# Substitutions in a nanobody against a FeoA-like domain

A methionine at the very start of the target chain marks this site, which also takes in a short helix and nearby loops and strands. The target is a ferrous iron transporter FeoA-like domain-containing protein from Fusobacteriota, possibly just one domain of it, and the binder is a 123-residue nanobody. All structures and binding outcomes here are computed, not measured.

Target sequence: MACPITFAESNKTLKIVKILGGDRAKSKLLDRGLRVGEYLSMSKGSCRGNIILKTKTSKYAVGFGLASKIIVDEV

Starting nanobody: QVQLVESGGGLVQAGGSLRLSCAASGATSNLYFMTWFRQAPGKEREFVAAVRWSDGGTTYLPSVKGRFTISRDNAKNTVYLQMSSLKPEDTAVYYCGGKERSRGEYSRGKHYWGQGTQVTVSS

Predicted complex (target, then binder):
Amino acid sequence: MACPITFAESNKTLKIVKILGGDRAKSKLLDRGLRVGEYLSMSKGSCRGNIILKTKTSKYAVGFGLASKIIVDEV
Amino acid sequence: QVQLVESGGGLVQAGGSLRLSCAASGATSNLYFMTWFRQAPGKEREFVAAVRWSDGGTTYLPSVKGRFTISRDNAKNTVYLQMSSLKPEDTAVYYCGGKERSRGEYSRGKHYWGQGTQVTVSS
Repeated sequence: MACPITFAESNKTLKIVKILGGDRAKSKLLDRGLRVGEYLSMSKGSCRGNIILKTKTSKYAVGFGLASKIIVDEV
Repeated sequence: QVQLVESGGGLVQAGGSLRLSCAASGATSNLYFMTWFRQAPGKEREFVAAVRWSDGGTTYLPSVKGRFTISRDNAKNTVYLQMSSLKPEDTAVYYCGGKERSRGEYSRGKHYWGQGTQVTVSS
């Protein structure tokens, strides 16, 4: 079942299935290589207000506001 | 097993309001979050709103934020979607979903869908 990545369980393999919001949100995520079809996992960040997204090549800290626009599904 | 039953759909004029209900029955204690999705004819199923059980945290599709409110009543095992300021583009079948937590490293939590309820917004 698809959900916002902020609701996903940590350290599970996830696939981005949709990015909510307009071109600004999509552009910010694309700057980090995060697009529909990308595989990643999530963990809680050490700072309140963000999560860590881990792709094959990189880790990114993303704030909860932008992260809540990323819809994922478990693989 | 969990069963989800939506109700409250119908025909409403633009600018109007509806409250959708999703009653959950069965072994509901493992539900982690519940969602609303919608699907208009010829379009993909679209995320609308979700509520997490542990803290009541919510997330909304940006185009409905401020107009729609997801809420829960744990005593009734029911999730609501209060829809206000409805527009013709909100016309869709609305589906309730529920997800259980996984129980181990290699397991995935079960998920459940309702059969959907039609919402039609006339201009």

Numbering runs sequentially along each chain and follows no antibody scheme. Each trial makes one substitution in the incumbent, the best design so far.

## Trial 1

The substitution is K to R at position 99, in CDR3, where the lysine packs against target M1 and forms a salt bridge with target E74. For predicted binding, the change is harmful. R99 keeps the salt bridge but loses M1, while binder R108 gains a hydrogen bond to the E74 backbone. Charge alone seems insufficient: lysine's slimmer end may fit better beside the methionine.

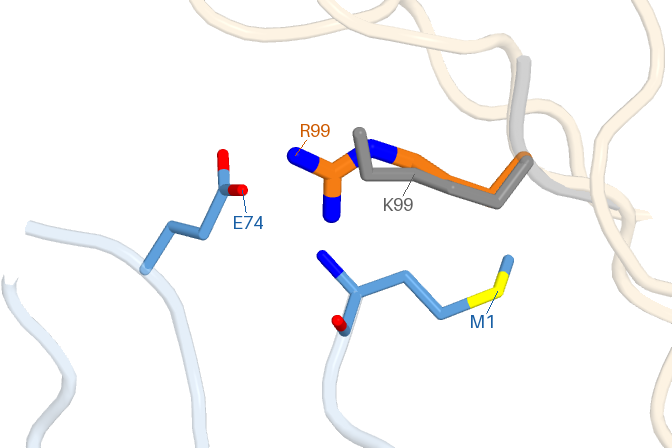
K to R at position 99 near target M1 and E74, with the old side chain gray, the new one orange and target residues blue. Here and below, any dashes link polar atoms that lie close in one sampled model; the text goes by what most predictions agree on, which may be fewer bonds.

## Trial 2

T to F at position 35 replaces a CDR1 threonine that only grazes target M1. If tested, this variant is expected to come out far behind the incumbent. F35 does pack on M1, and new contacts appear elsewhere, but binder F37 trades target A2 for M1 and binder F47 loses target I71. The rigid ring probably crowds the target's N-terminus and shifts the fit.

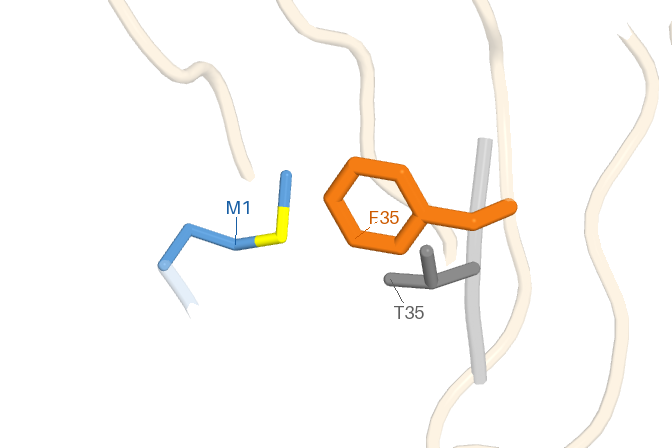
T to F at position 35, with target M1.

## Trial 3

V to I at position 51 enlarges a CDR2 residue at the fringe of target F7. Here the substitution keeps predicted binding steady. I51 is just as marginal a contact, so the extra carbon apparently adds nothing useful.

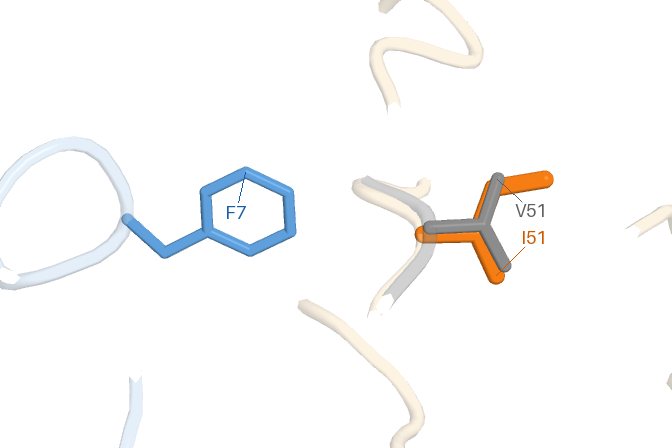
V to I at position 51, with target F7.

## Trial 4

E to Y at position 105 alters a CDR3 residue whose backbone hydrogen-bonds to target K12. Swapped into the incumbent, the tyrosine leaves modelled binding about the same. The bond persists, and because it comes from the main chain, the side chain likely matters little.

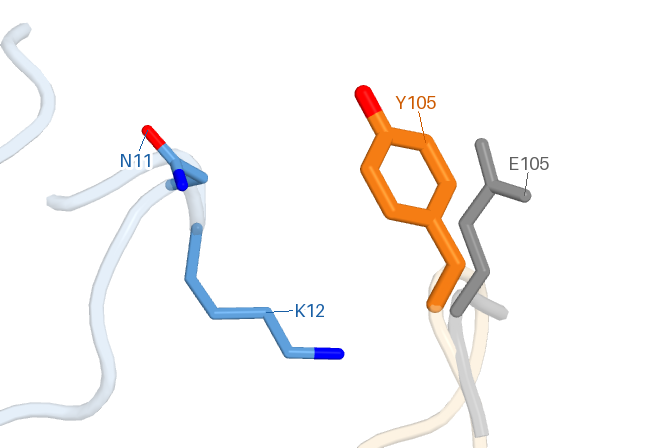
E to Y at position 105, with target N11 and K12.

## Trial 5

G to Y at position 97 adds a large side chain at the base of CDR3, where the glycine just brushes target M1. In silico, affinity declines sharply relative to the incumbent. The variant has no reliable binding pose, so its contacts are unknown. There may simply be no room for a ring here.

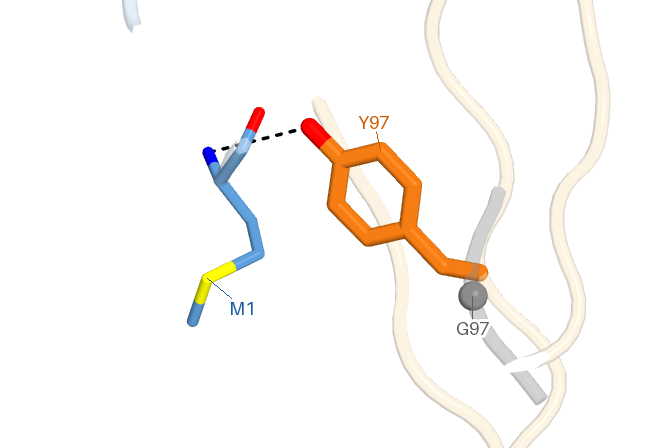
G to Y at position 97, with target M1.

## Trial 6

F to S at position 33 removes a CDR1 ring that packs against target M1, C3 and F7. The variant is predicted to be less able to bind. S33 retains only F7. Despite some gains nearby, binder F47 loses target I71, K99 loses M1, and R52 loses its hydrogen bond to target T6. Serine is probably too small to fill this hydrophobic patch.

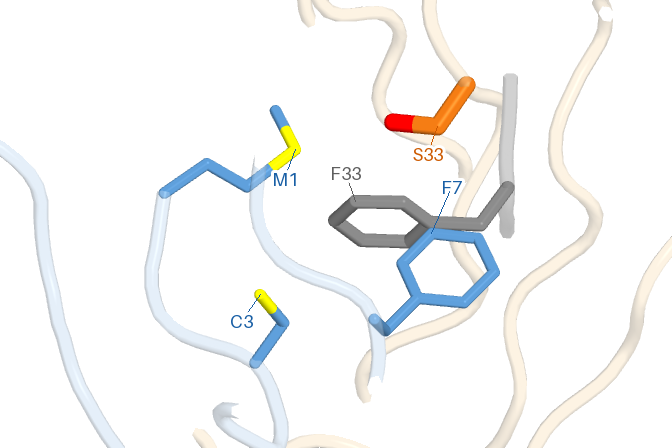
F to S at position 33, with target M1, C3 and F7.

## Trial 7

S to R at position 107 changes another CDR3 residue whose backbone bonds to target K12. For computed binding, this is inconsequential. R107 makes no lasting target contact, and binder E105 also lets go of K12, while binder R108 gains a hydrogen bond to the target V75 backbone. The loop seems able to trade these contacts at little cost.

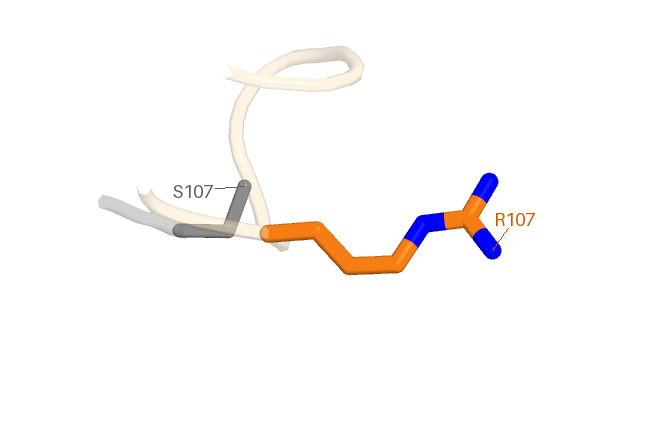
S to R at position 107, with no target residue near enough to draw.

## Trial 8

Y to L at position 112 replaces a CDR3 tyrosine that hardly reaches target M1. The prediction puts this variant behind the incumbent. L112 is equally peripheral, and binder F37 and H111 actually gain contacts with M1. The contacts do not explain the decline; the tyrosine may support the loop's shape.

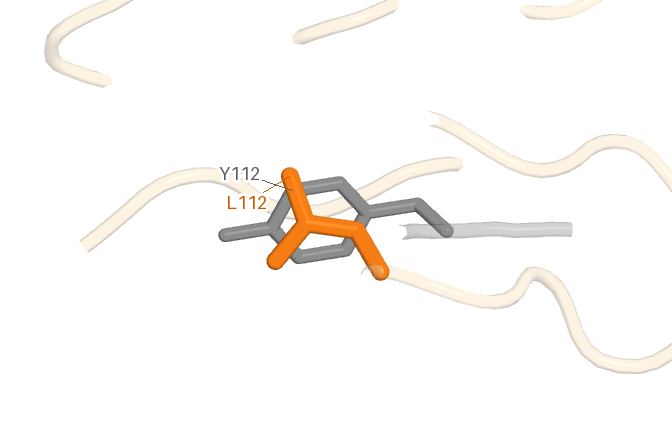
Y to L at position 112, with no target residue near enough to draw.

## Trial 9

R to K at position 52 changes a CDR2 arginine that packs on target F7 and hydrogen-bonds to the target T6 backbone. Here modelled binding holds steady. K52 keeps the packing and loses the bond, which suggests that the bond contributes little overall.

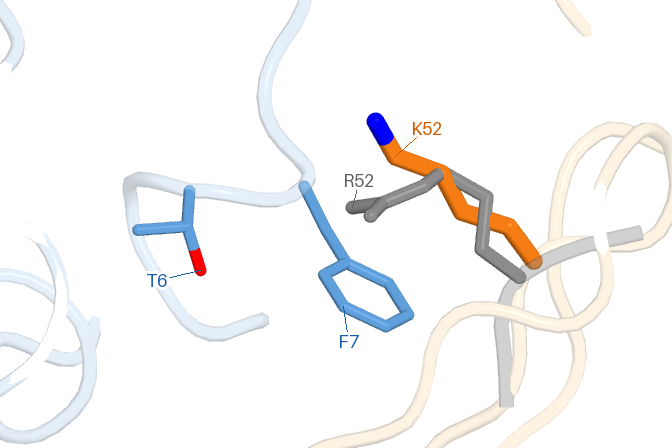
R to K at position 52, with target T6 and F7.

## Trial 10

R to I at position 101 replaces a CDR3 arginine in glancing contact with target E9. Placed in the incumbent, the isoleucine severely impairs predicted binding. No dependable pose emerges, and so faint an original contact cannot account for that. A branched, hydrophobic side chain may disturb the loop next to binder S102, which hydrogen-bonds to E9.

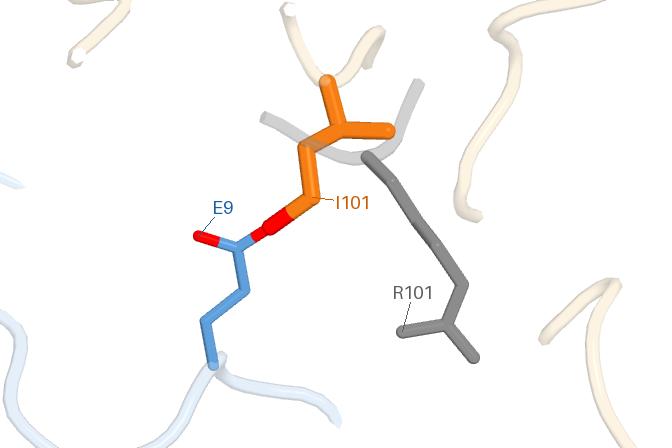
R to I at position 101, with target E9.

## Trial 11

S to T at position 107 adds a methyl group to the serine whose backbone bonds to target K12. In silico, affinity is on par with the incumbent. T107 keeps the bond. Together with the arginine result, this suggests a tolerant position.

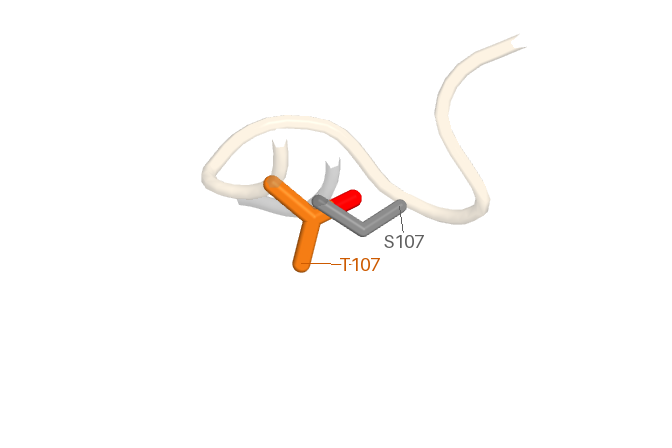
S to T at position 107, with no target residue near enough to draw.

## Trial 12

F to Y at position 33 adds a hydroxyl to the ring lying against target M1, C3 and F7. The variant is expected to bind less well. Y33 holds C3 and F7 but loses M1, and binder F47 again loses target I71. With serine also unfavorable, the patch appears to prefer a full ring without a polar tip.

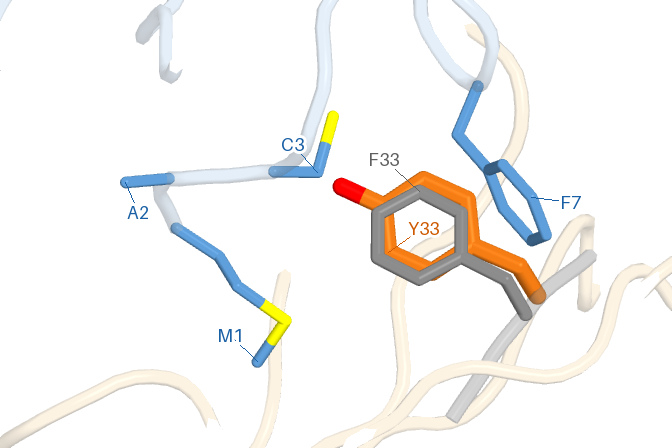
F to Y at position 33, with target M1, A2, C3 and F7.

## Trial 13

R to Y at position 52 puts an aromatic residue where arginine meets target F7 and the T6 backbone. For predicted binding, this is very harmful. The variant cannot be placed on the target with confidence. Since lysine is tolerated, the lost hydrogen bond is an unlikely cause; a stiff ring probably cannot fit where a flexible chain does.

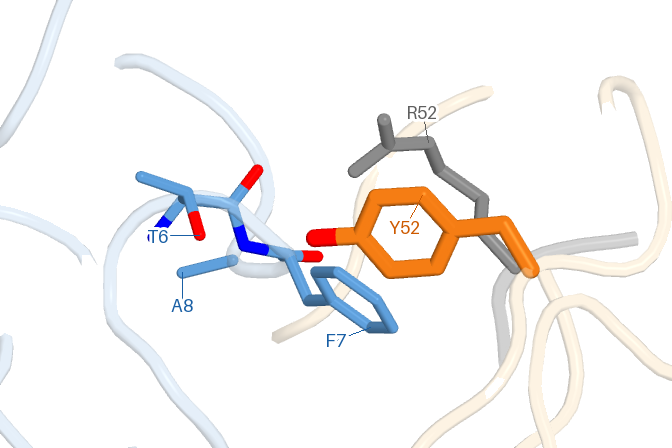
R to Y at position 52, with the variant laid onto the earlier design's pose beside target T6, F7 and A8.

## Trial 14

R to Q at position 101 removes the charge from the residue that skims target E9. If tested, the variant is expected to come out level with the incumbent. Q101 skims E9 in the same way. The charge therefore looks dispensable, and the contrast with isoleucine points to a preference for a long, polar side chain.

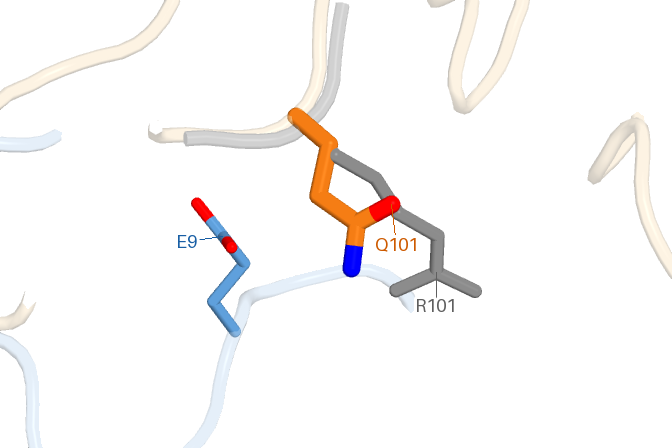
R to Q at position 101, with target E9.

## Trial 15

R to M at position 52 exchanges the arginine on target T6 and F7 for an uncharged chain. Here the substitution raises predicted binding, and the variant becomes the incumbent. M52 packs on F7 without the T6 hydrogen bond. Methionine is flexible like arginine and lysine, unlike tyrosine, and probably gains by covering the ring without burying a charge.

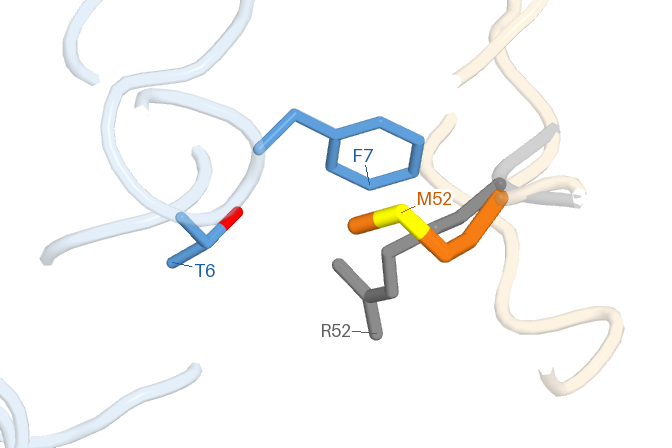
R to M at position 52, with target T6 and F7.

## Trial 16

H to F at position 111, made with M52 in place, changes a CDR3 histidine that packs on target M1. Swapped into the incumbent, the phenylalanine greatly impairs modelled binding. F111 still packs on M1, but binder F33 and K99 both lose it. The larger ring may draw the methionine away from its other partners.

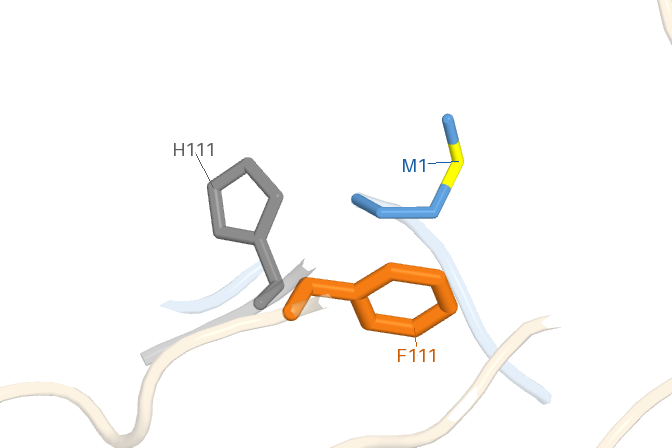
H to F at position 111, with target M1.

## Trial 17

T to Q at position 35 lengthens the CDR1 threonine, which in the M52 incumbent packs on target M1. In silico, affinity improves, and Q35 is carried forward with M52. The glutamine exchanges that packing for a hydrogen bond to the target A2 backbone. A flexible amide can apparently reach the main chain in a space that suits phenylalanine poorly.

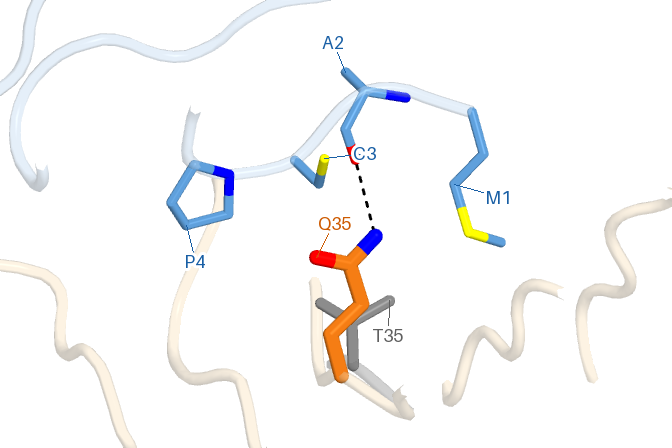
T to Q at position 35, with target M1, A2, C3 and P4.

## Trial 18

H to F at position 111 is now made with both Q35 and M52 present; the histidine still packs on target M1. The variant is predicted to be less able to bind, so the incumbent stays. F111 only grazes M1, binder F37 loses target A2, and binder T59 loses target S68. The losses differ from before, but both backgrounds suggest that the smaller, polar ring fits better.

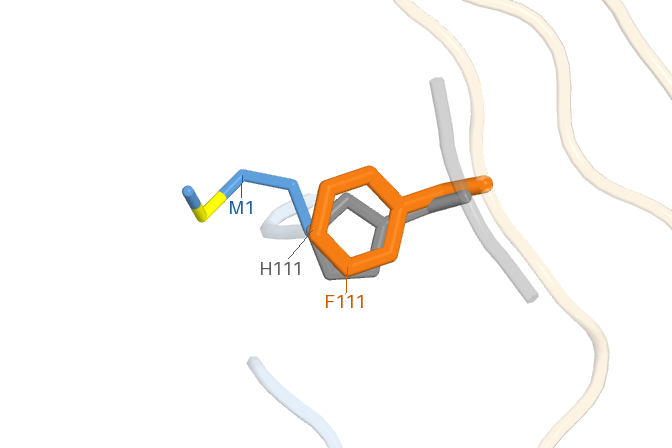
H to F at position 111, with target M1.

## The best design

The best design carries R to M at position 52 and T to Q at position 35. It is predicted to bind better than the starting nanobody, with a confidently modelled interface.

Final nanobody: QVQLVESGGGLVQAGGSLRLSCAASGATSNLYFMQWFRQAPGKEREFVAAVMWSDGGTTYLPSVKGRFTISRDNAKNTVYLQMSSLKPEDTAVYYCGGKERSRGEYSRGKHYWGQGTQVTVSS

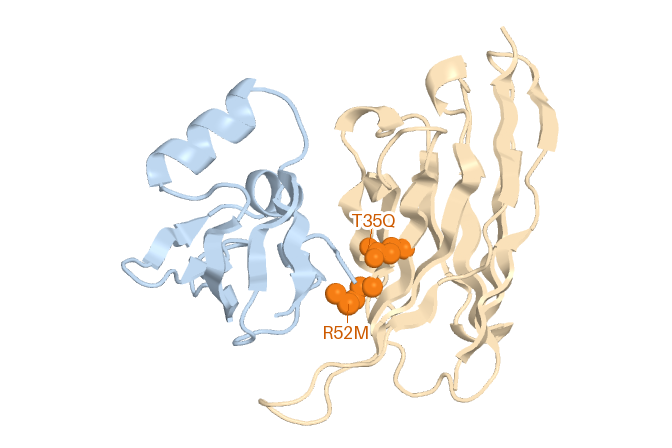
The whole final complex, with the target pale blue, the binder pale orange and the side chains that differ from the start as orange spheres.

## What this target wants

At the target's N-terminus, the predictions favor a close fit. Binder K99, H111 and W113 surround target M1, with K99 also pairing with target E74, while binder Q35 and F37 meet target A2. Lysine is preferred to arginine at 99, histidine to phenylalanine at 111, and a flexible amide at 35. Aromatic rings at 35 or 97 are best avoided.

Around target C3 and F7, the predictions favor nonpolar side chains: phenylalanine at binder position 33, rather than serine or tyrosine, and methionine at 52, where tyrosine does especially badly. Binder F47, T59, L61 and P62 extend the interface across target P4, L20, S68 and I71, though these positions remain untested.

Target E9 and K12 are met largely by the CDR3 backbone and the S102 side chain, with binder Y32 packing on E9. Binder positions 105 and 107 tolerate the substitutions tried, as does 51 in CDR2. Even with little direct contact, the predictions favor arginine or glutamine over isoleucine at 101, and tyrosine over leucine at 112.